Nanobody designs against a Bacteroides AraC effector-binding protein

The target was an AraC effector-binding domain-containing protein from Bacteroides thetaiotaomicron. Its site combined an aromatic patch on helices and strands with a loop of hydrophobic and polar residues.

Target sequence: MAGGQFNWYFQATPVSFLSYIGNYDDYVSSIFEENSWDRLYNYALAHNLLPENVEYWGICYDDTDIIDTYKCRFYACMTIKTSIESKLTDEIKCMLLPARQYAVYIHKGSYSQLENFYKVILQNIPRGYNLDEGMILERYPNSPIDTIEAELLTEVLLPIIKLK

Starting nanobody: QVQLQESGGGLVQAGGSLRLSCAASGTIISSYAVGWYRQAPGKEREFVATITSKGSTDYADSVKGRFTISRDNAKNTVYLQMNSLKPEDTAVYYCAVASIVGPGRNYWGQGTQVTVSS

Predicted complex (target, then binder):
């Protein structure tokens, strides 16, 4: 496990997303006809929603108050130009990733290690801050398609609030 | 519709070899990373080996040097050559295509049983 930590004020970011109910350790095969990531990209392309720089995000814990080891709802998210509507199709929805302060931790390794990584970083909130209510965000700078598991990068963003 | 079919499992004595196959239909598997995973009774499913779309490979420490993953793009098939088999290699073996971006959900098929007797 590799990573660092630092504080980051994040600007509100529009995303489209698909959500799945299941354990974080389960993988969604990209070999099915409807791959979540391909569906998000193709919809955005067809509807002129592609930003100049596409980013891919995930949310396993949509509220810090419900962090437990097996009740993850996974949100597959892709950045879009604009977020005018909350629902684009029956399944593809939109939201803004919140503008707020985050503590950022970098994980290097298999996604299967992330559950334990969360346990570690929750014990390492930056001095002078507490974990706040909100979504825990993940960003995926590289991809399993061409990167072996030992070299996969995941940026985990914990919502934080400064102590008085 | 894309389908993956594992084959090549069976009963083998310790020290023996088996070659597992993961044949794909409905897509060109060379564009994806493909992995082998296994699950022994009473244990969690574990990573065995992977081959990326660019041909890079990785292995679990417990099988490194004994197992070799390879890809035959002409046959749209990924193989797992298992040599020097041990009783602790006994498990159901599954292949799966890796997600193209972040974490993904793999549907686990029925897999292929490998049983190594002492």
């Amino acid at each position: 496990m590799a990573g660092g930590q630092f504080n980051w004020y994040f600007q509100a970011t529009p995303v489209s997303f698909l959500s799945y109910i299941g354990n974080y350790d389960d993988y969604v095969s990209s070999i099915f006809e409807e791959n979540s990531w391909d569906r998000l990209y193709n919809y955005a392309l067809a509807h002129n929603l592609l930003p100049e720089n596409v980013e891919y995000w995930g949310i396993c814990y949509d509220d810090t108050d419900i962090i437990d080891t097996y009740k993850c709802r996974f949100y597959a998210c892709m950045t879009i130009k604009t977020s005018i509507e909350s629902k684009l199709t029956d399944e593809i929805k939109c939201m803004l990733l919140p503008a707020r302060q985050y503590a950022v931790y970098i994980h290097k390794g298999s996604y299967s290690q992330l559950e334990n990584f969360y346990k570690v970083i929750l014990q390492n909130i930056p001095r002078g801050y507490n974990l706040d209510e909100g979504m825990i965000l993940e960003r995926y700078p590289n991809s399993p398609i061409d990167t072996i598991e030992a070299e996969l990068l995941t940026e985990v963003l914990l919502p934080i609030i400064k102590l008085k | 519709q894309v389908q993956l079919q594992e084959s090549g499992g069976g009963l083998v004595q310790a020290g023996g070899s088996l070659r597992l196959s993961c044949a794909a239909s409905g897509t060109i598997i060379s564009s994806y990373a493909v992995g082998w995973y296994r699950q022994a009774p009473g244990k969690e499913r574990e990573f065995v080996a992977t081959i990326t779309s660019k041909g890079s490979t990785d292995y679990a420490d417990s099988v490194k040097g004994r197992f070799t993953i390879s890809r035959d793009n002409a046959k749209n098939t990924v193989y797992l050559q298992m040599n020097s088999l041990k009783p602790e290699d006994t498990a159901v073996y599954y292949c799966a295509v890796a997600s193209i971006v972040g974490p993904g959900r793999n549907y686990w098929g029925q897999g292929t049983q490998v049983t190594v007797s002492s």

At the start, the binder's CDR1 and CDR2 met the target loop from I145 to I148, while CDR3 reached target W37, Y56, F74, Y111 and Y140. All structures and binding outcomes here were computed predictions, not laboratory measurements. Each design was built on the current lead, initially the starting nanobody.

The first design changed T to V at position 57 and D to W at position 58 in CDR2. The threonine had grazed target I148 and the aspartate had rested against it. The result was a predicted loss. No reliable pose emerged, leaving the cause unclear.

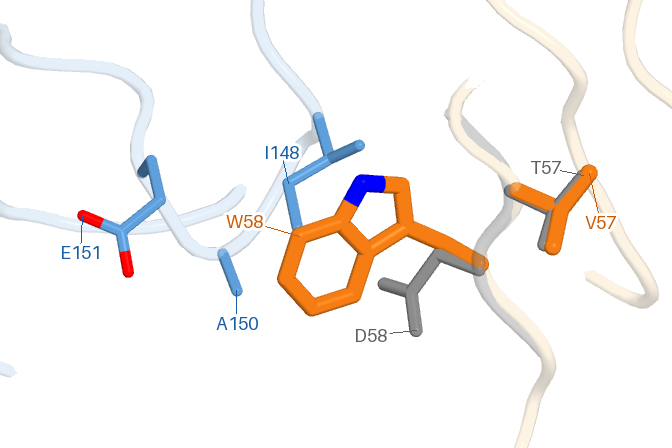
Changes at 57 and 58 overlaid on the earlier pose, with old side chains gray, new ones orange, and target I148, A150 and E151 blue. These views use one predicted model apiece and draw its polar contacts as dashes; the text goes by what most predictions agree on, which may be fewer bonds.

Next came Y to D at position 32 in CDR1 and A to P at position 98 in CDR3, where the old residues had skimmed target I145 and P144, respectively. The pair was predicted to be beneficial and became the current lead. Binder P98 now lay against target P144, and binder I100 gained a backbone hydrogen bond to target D38 and contact with Y56. Binder D32 remained peripheral. Proline may have steadied CDR3, although neither change was tested alone.

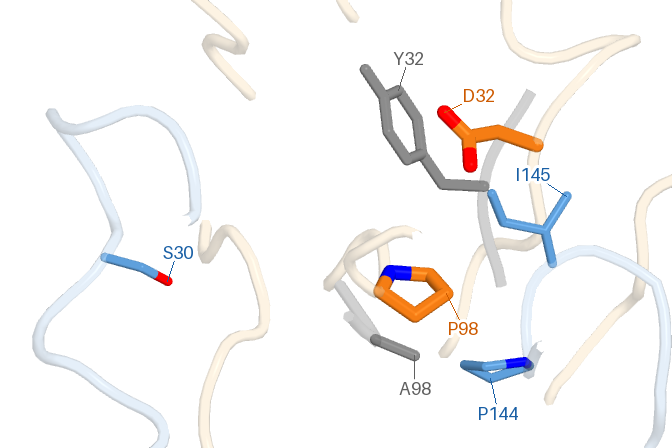
Changes at 32 and 98 beside target S30, P144 and I145.

In CDR3, S to R at position 99 was paired with P to L at position 103. The serine had touched target N35, and the proline Y111 and Y140. A large predicted loss followed. The binder could not be placed with confidence; perhaps this arrangement of CDR3 did not accommodate the longer side chains.

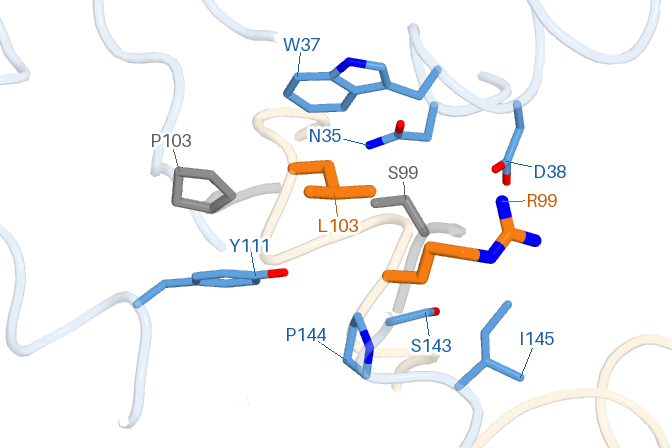
Changes at 99 and 103 on the earlier pose, near target N35, W37 and Y111.

Another design combined K to Y at position 54, which had contacted target D146, with P to K at position 103, beside target Y111 and Y140. It was expected to be a much weaker binder. Its pose was uncertain, but removing a positive charge near an acid and adding one among aromatics could both have been costly.

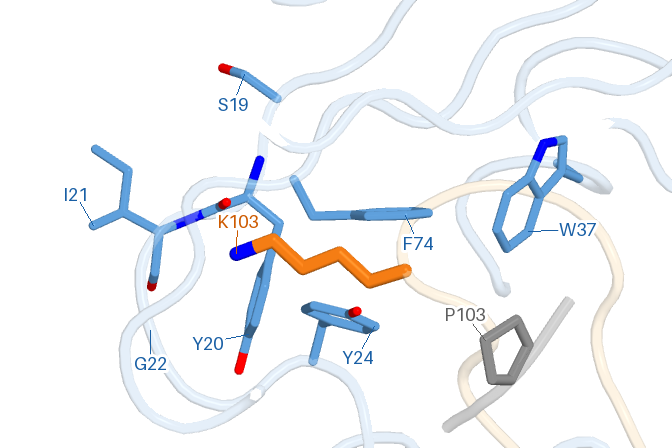
P to K at 103 on the earlier pose, near target Y24, W37 and F74.

S to F at position 99 came with Y to D at position 107. The serine had met target N35, while the tyrosine had lain along target E33, E34 and D38, hydrogen bonding to D38 and the N35 backbone. These changes were predicted to be strongly deleterious. No dependable pose was found, though repulsion between the new aspartate and that acidic patch was plausible.

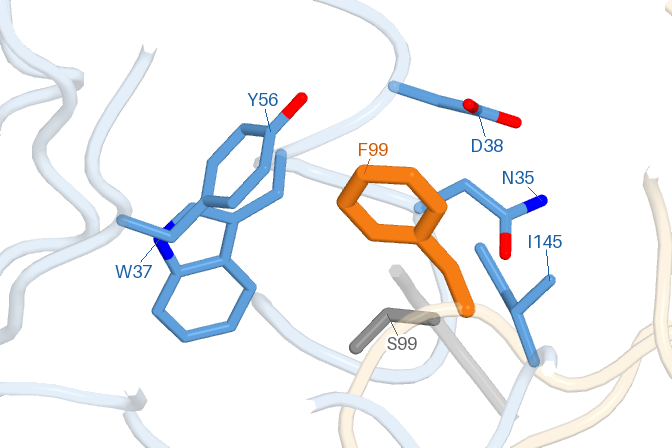
S to F at 99 with target N35, W37 and D38.

CDR3 then received R to A at position 105 and N to K at position 106. The arginine had made a backbone hydrogen bond to target N35, and the asparagine had brushed target Y27 and S30. This gave a large predicted gain and became the current lead. The pose shifted: binder K106 met target D38, binder K54 formed a salt bridge with target D146, and framework R45 reached target F32. Binder A105 made only glancing contacts, and P103 left target Y111 and Y140. Relocating the positive charge may have suited the acidic surface, but the two contributions were not separable.

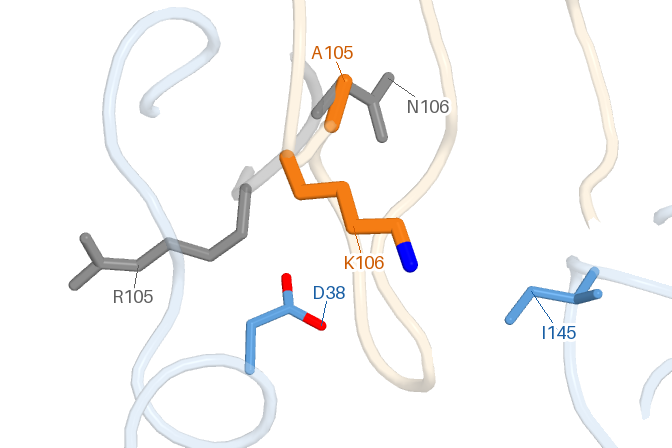
Changes at 105 and 106 near target D38 and I145, with the old binder overlaid on the new pose.

The next changes were A to W at position 33 in CDR1 and P to I at position 103. The alanine had sat against target I145; the proline had touched target V28 and made a backbone hydrogen bond to N35. The predicted loss was large. No trustworthy pose resulted, and tryptophan may have crowded the target loop.

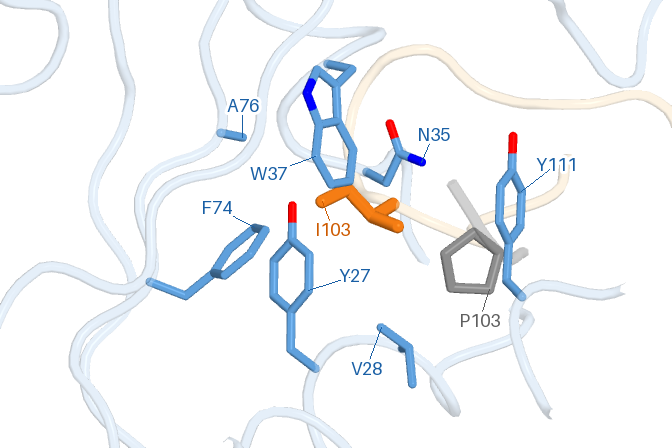
P to I at 103 on the earlier pose, near target V28, N35 and W37.

T to E at position 52 accompanied I to T at position 100. The threonine had contacted target D146, T147 and I148, and the isoleucine had nestled among target W37, D38, Y41, Y56 and I145. A much weaker binder was expected. Without a reliable pose, likely explanations were an acid placed near D146 and lost hydrophobic packing.

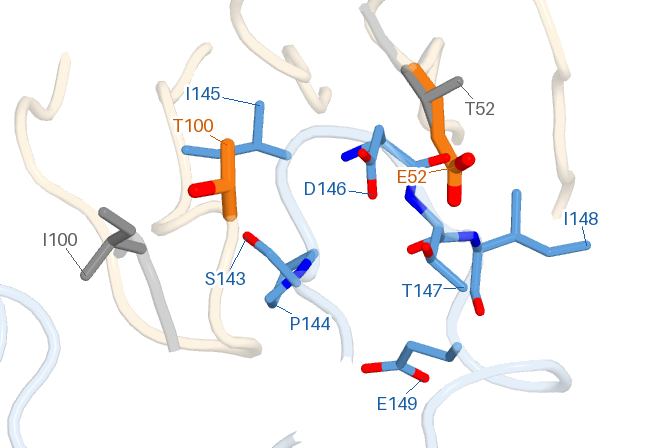
Changes at 52 and 100 on the earlier pose, along target S143 to E149.

One design made three changes: A to V at position 33, K to F at position 54 and A to G at position 105. The old residues had, respectively, touched target I145, paired with D146, and grazed I31 and E33. The set was predicted to be highly deleterious. Its placement was unresolved; crowding at I145 or removal of the salt bridge could have contributed.

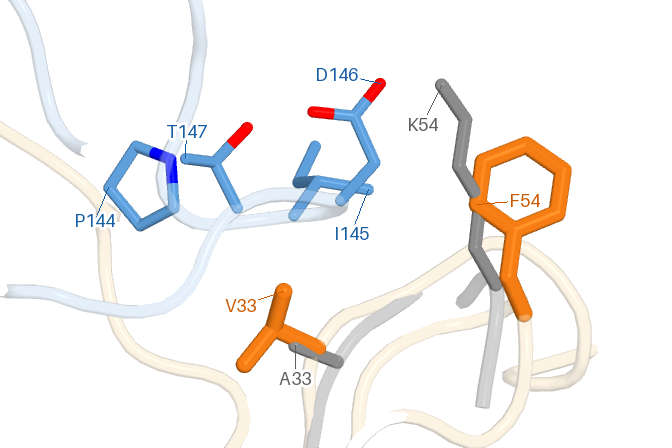
Changes at 33 and 54 on the earlier pose, beside target I145 and D146.

S to G at position 53 was tried with G to S at position 104. The serine had hydrogen bonded to the target I145 backbone, while the glycine had lightly touched target S30. The outcome was a predicted loss. Binder S104 gained contact with target I31 and a hydrogen bond to N35, but binder G53 lost the bonds to I145, and binder I100 left target W37. Those losses apparently outweighed the additions.

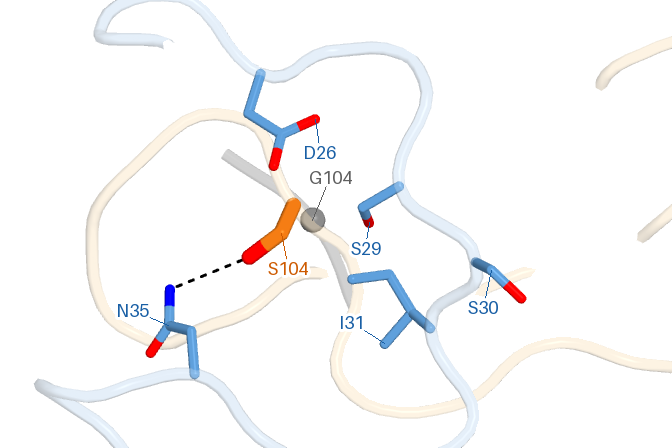
G to S at 104 with target S30, I31 and N35.

A to L at position 33 and K to F at position 106 replaced residues lying against target I145 and D38, respectively. This design was expected to bind far more weakly. Binder L33 contacted target I145 and I148 and made a backbone hydrogen bond to I145, but the pose moved and binder T52 lost target D146 and T147. Binder F106 only skimmed target E149. Displacing CDR2 and giving up the lysine beside D38 may both have mattered.

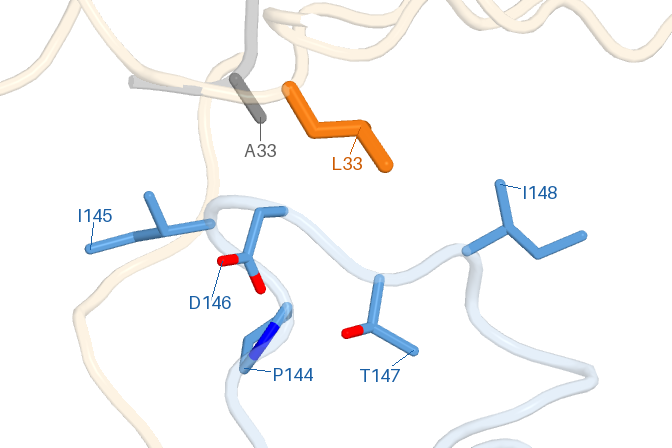
A to L at 33 beside target P144 to I148.

The next design carried D to L at position 32, D to W at position 58 and V to M at position 101. The aspartates had brushed target I145 and rested on I148, respectively, and the valine had sat among target W37, Y56 and Y140. A large loss was predicted. All three new residues made contact, with methionine also reaching target S143 and P144. However, binder S53 lost its backbone-to-backbone bond with target I145, and binder T52 left target I148, suggesting that added bulk disturbed CDR2.

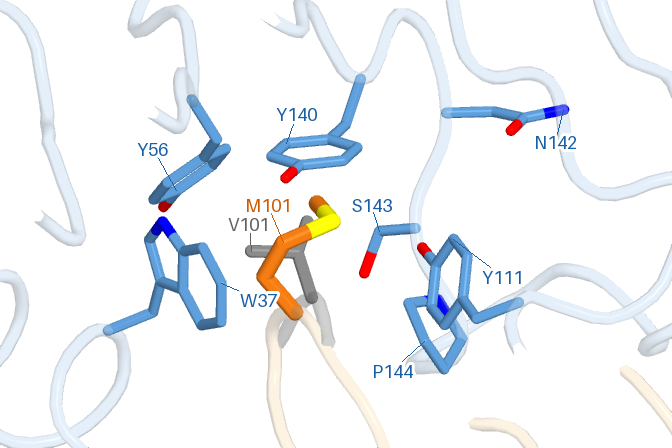
V to M at 101 among target W37, Y56, Y140 and P144.

T to S at position 52 trimmed a residue contacting target D146 through I148, while G to L at position 104 enlarged one grazing target S30. Together they were predicted to be strongly deleterious. The pose was undetermined; either threonine's methyl group or glycine's flexibility might have been needed.

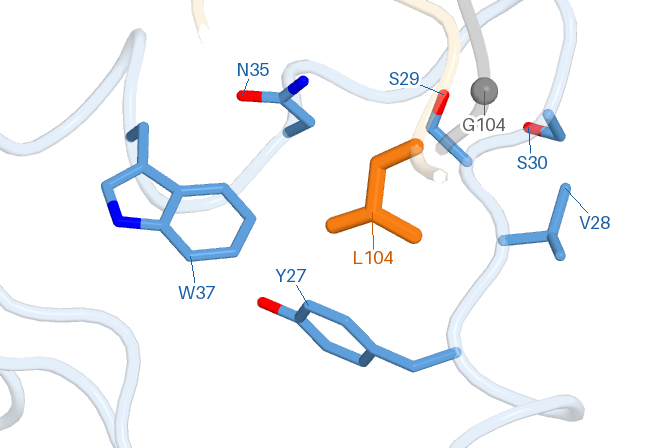
G to L at 104 near target Y27, S30 and N35.

S to F at position 99 was combined with K to Y at position 106. The serine had hydrogen bonded to target N35 and D38, and the lysine had touched D38. This brought a large predicted loss, with no credible pose. Aromatic rings were probably poor substitutes beside these polar residues.

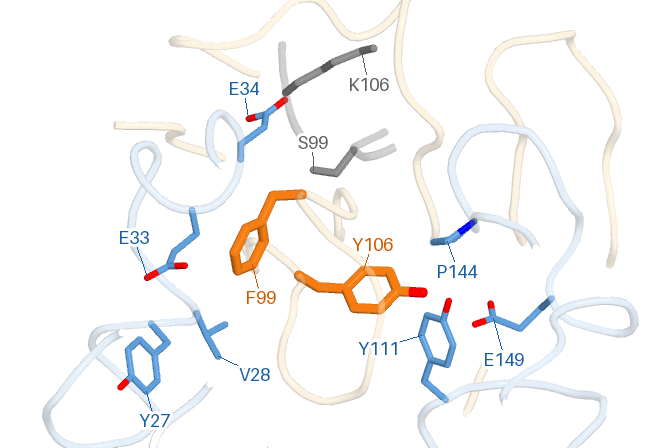
Changes at 99 and 106 with target Y27, E33, Y111 and E149.

V to S at position 101 came with G to Y at position 102. The valine had contacted target W37, Y56 and Y140, and the glycine had made a backbone hydrogen bond to target Y111. The design was expected to be a far weaker binder. It could not be reliably positioned, though serine would offer the aromatic patch little hydrophobic surface, and tyrosine might strain CDR3.

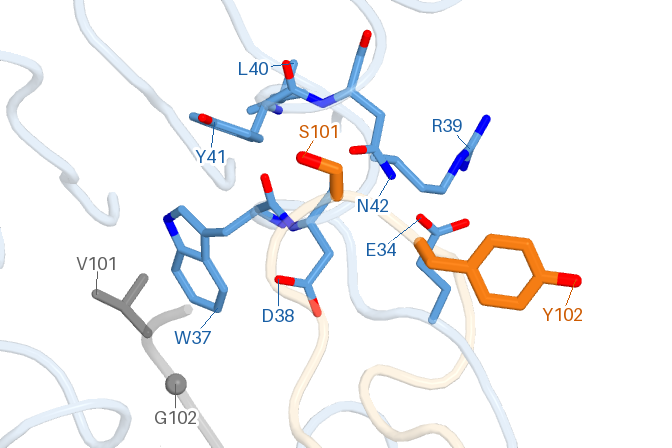
Changes at 101 and 102 on the earlier pose, near target W37, D38 and Y41.

A to G at position 33 was joined by S to R at position 99 and P to L at position 103. The alanine had touched target I145, the serine had bonded to N35 and D38, and the proline had met V28 and N35. The result was a predicted gain, and this became the current lead. Binder G33 formed a backbone hydrogen bond with target I145. Binder R99 lay against target F32 and hydrogen bonded to its backbone and to N35, while binder L103 contacted target F32, Y111 and S112. Binder K106 now formed a salt bridge with target D38. The same changes at 99 and 103 had earlier given a large predicted loss, so their value probably depended on the glycine, the intervening changes at 105 and 106, or both.

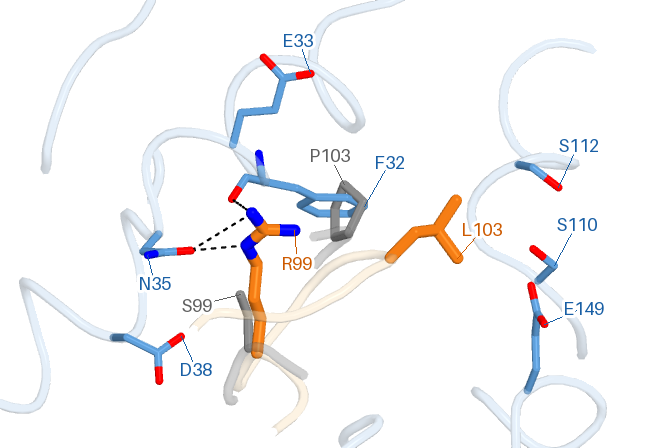
Changes at 99 and 103 with target F32, N35 and S112.

That design was the best overall, with a confidently modelled interface and a large predicted gain over the start. It carried the new binder residues D32, G33, P98, R99, L103, A105 and K106.

Final nanobody: QVQLQESGGGLVQAGGSLRLSCAASGTIISSDGVGWYRQAPGKEREFVATITSKGSTDYADSVKGRFTISRDNAKNTVYLQMNSLKPEDTAVYYCAVPRIVGLGAKYWGQGTQVTVSS

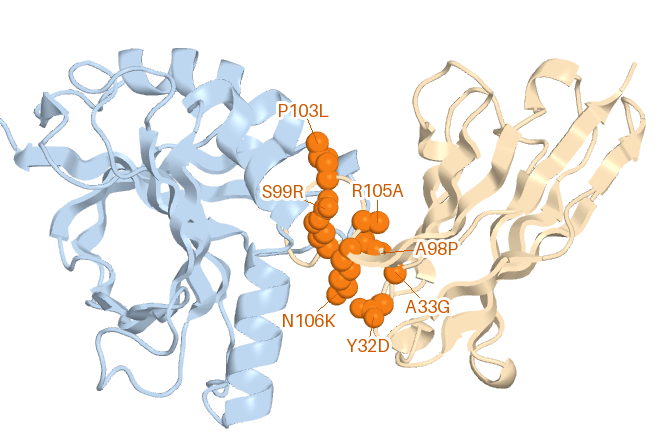
The whole final complex, with the target pale blue, the binder pale orange and side chains differing from the start as orange spheres.

The predictions favored a close fit to the target loop from P144 to I148: a very small residue at binder position 33, T52 and P98 for packing, S53 for backbone hydrogen bonds, and K54 opposite target D146. In CDR3 they favored aliphatic I100 and V101 against the aromatic patch, glycines at 102 and 104, and K106 opposite target D38. Binder R99 and L103 suited the surface around target F32, but only in the later background. Designs that enlarged position 33, made 100 or 101 polar, or put aromatics at 54, 58, 99 or 106 were predicted to bind more weakly. Because changes always came in groups, these preferences for individual positions remained inferences.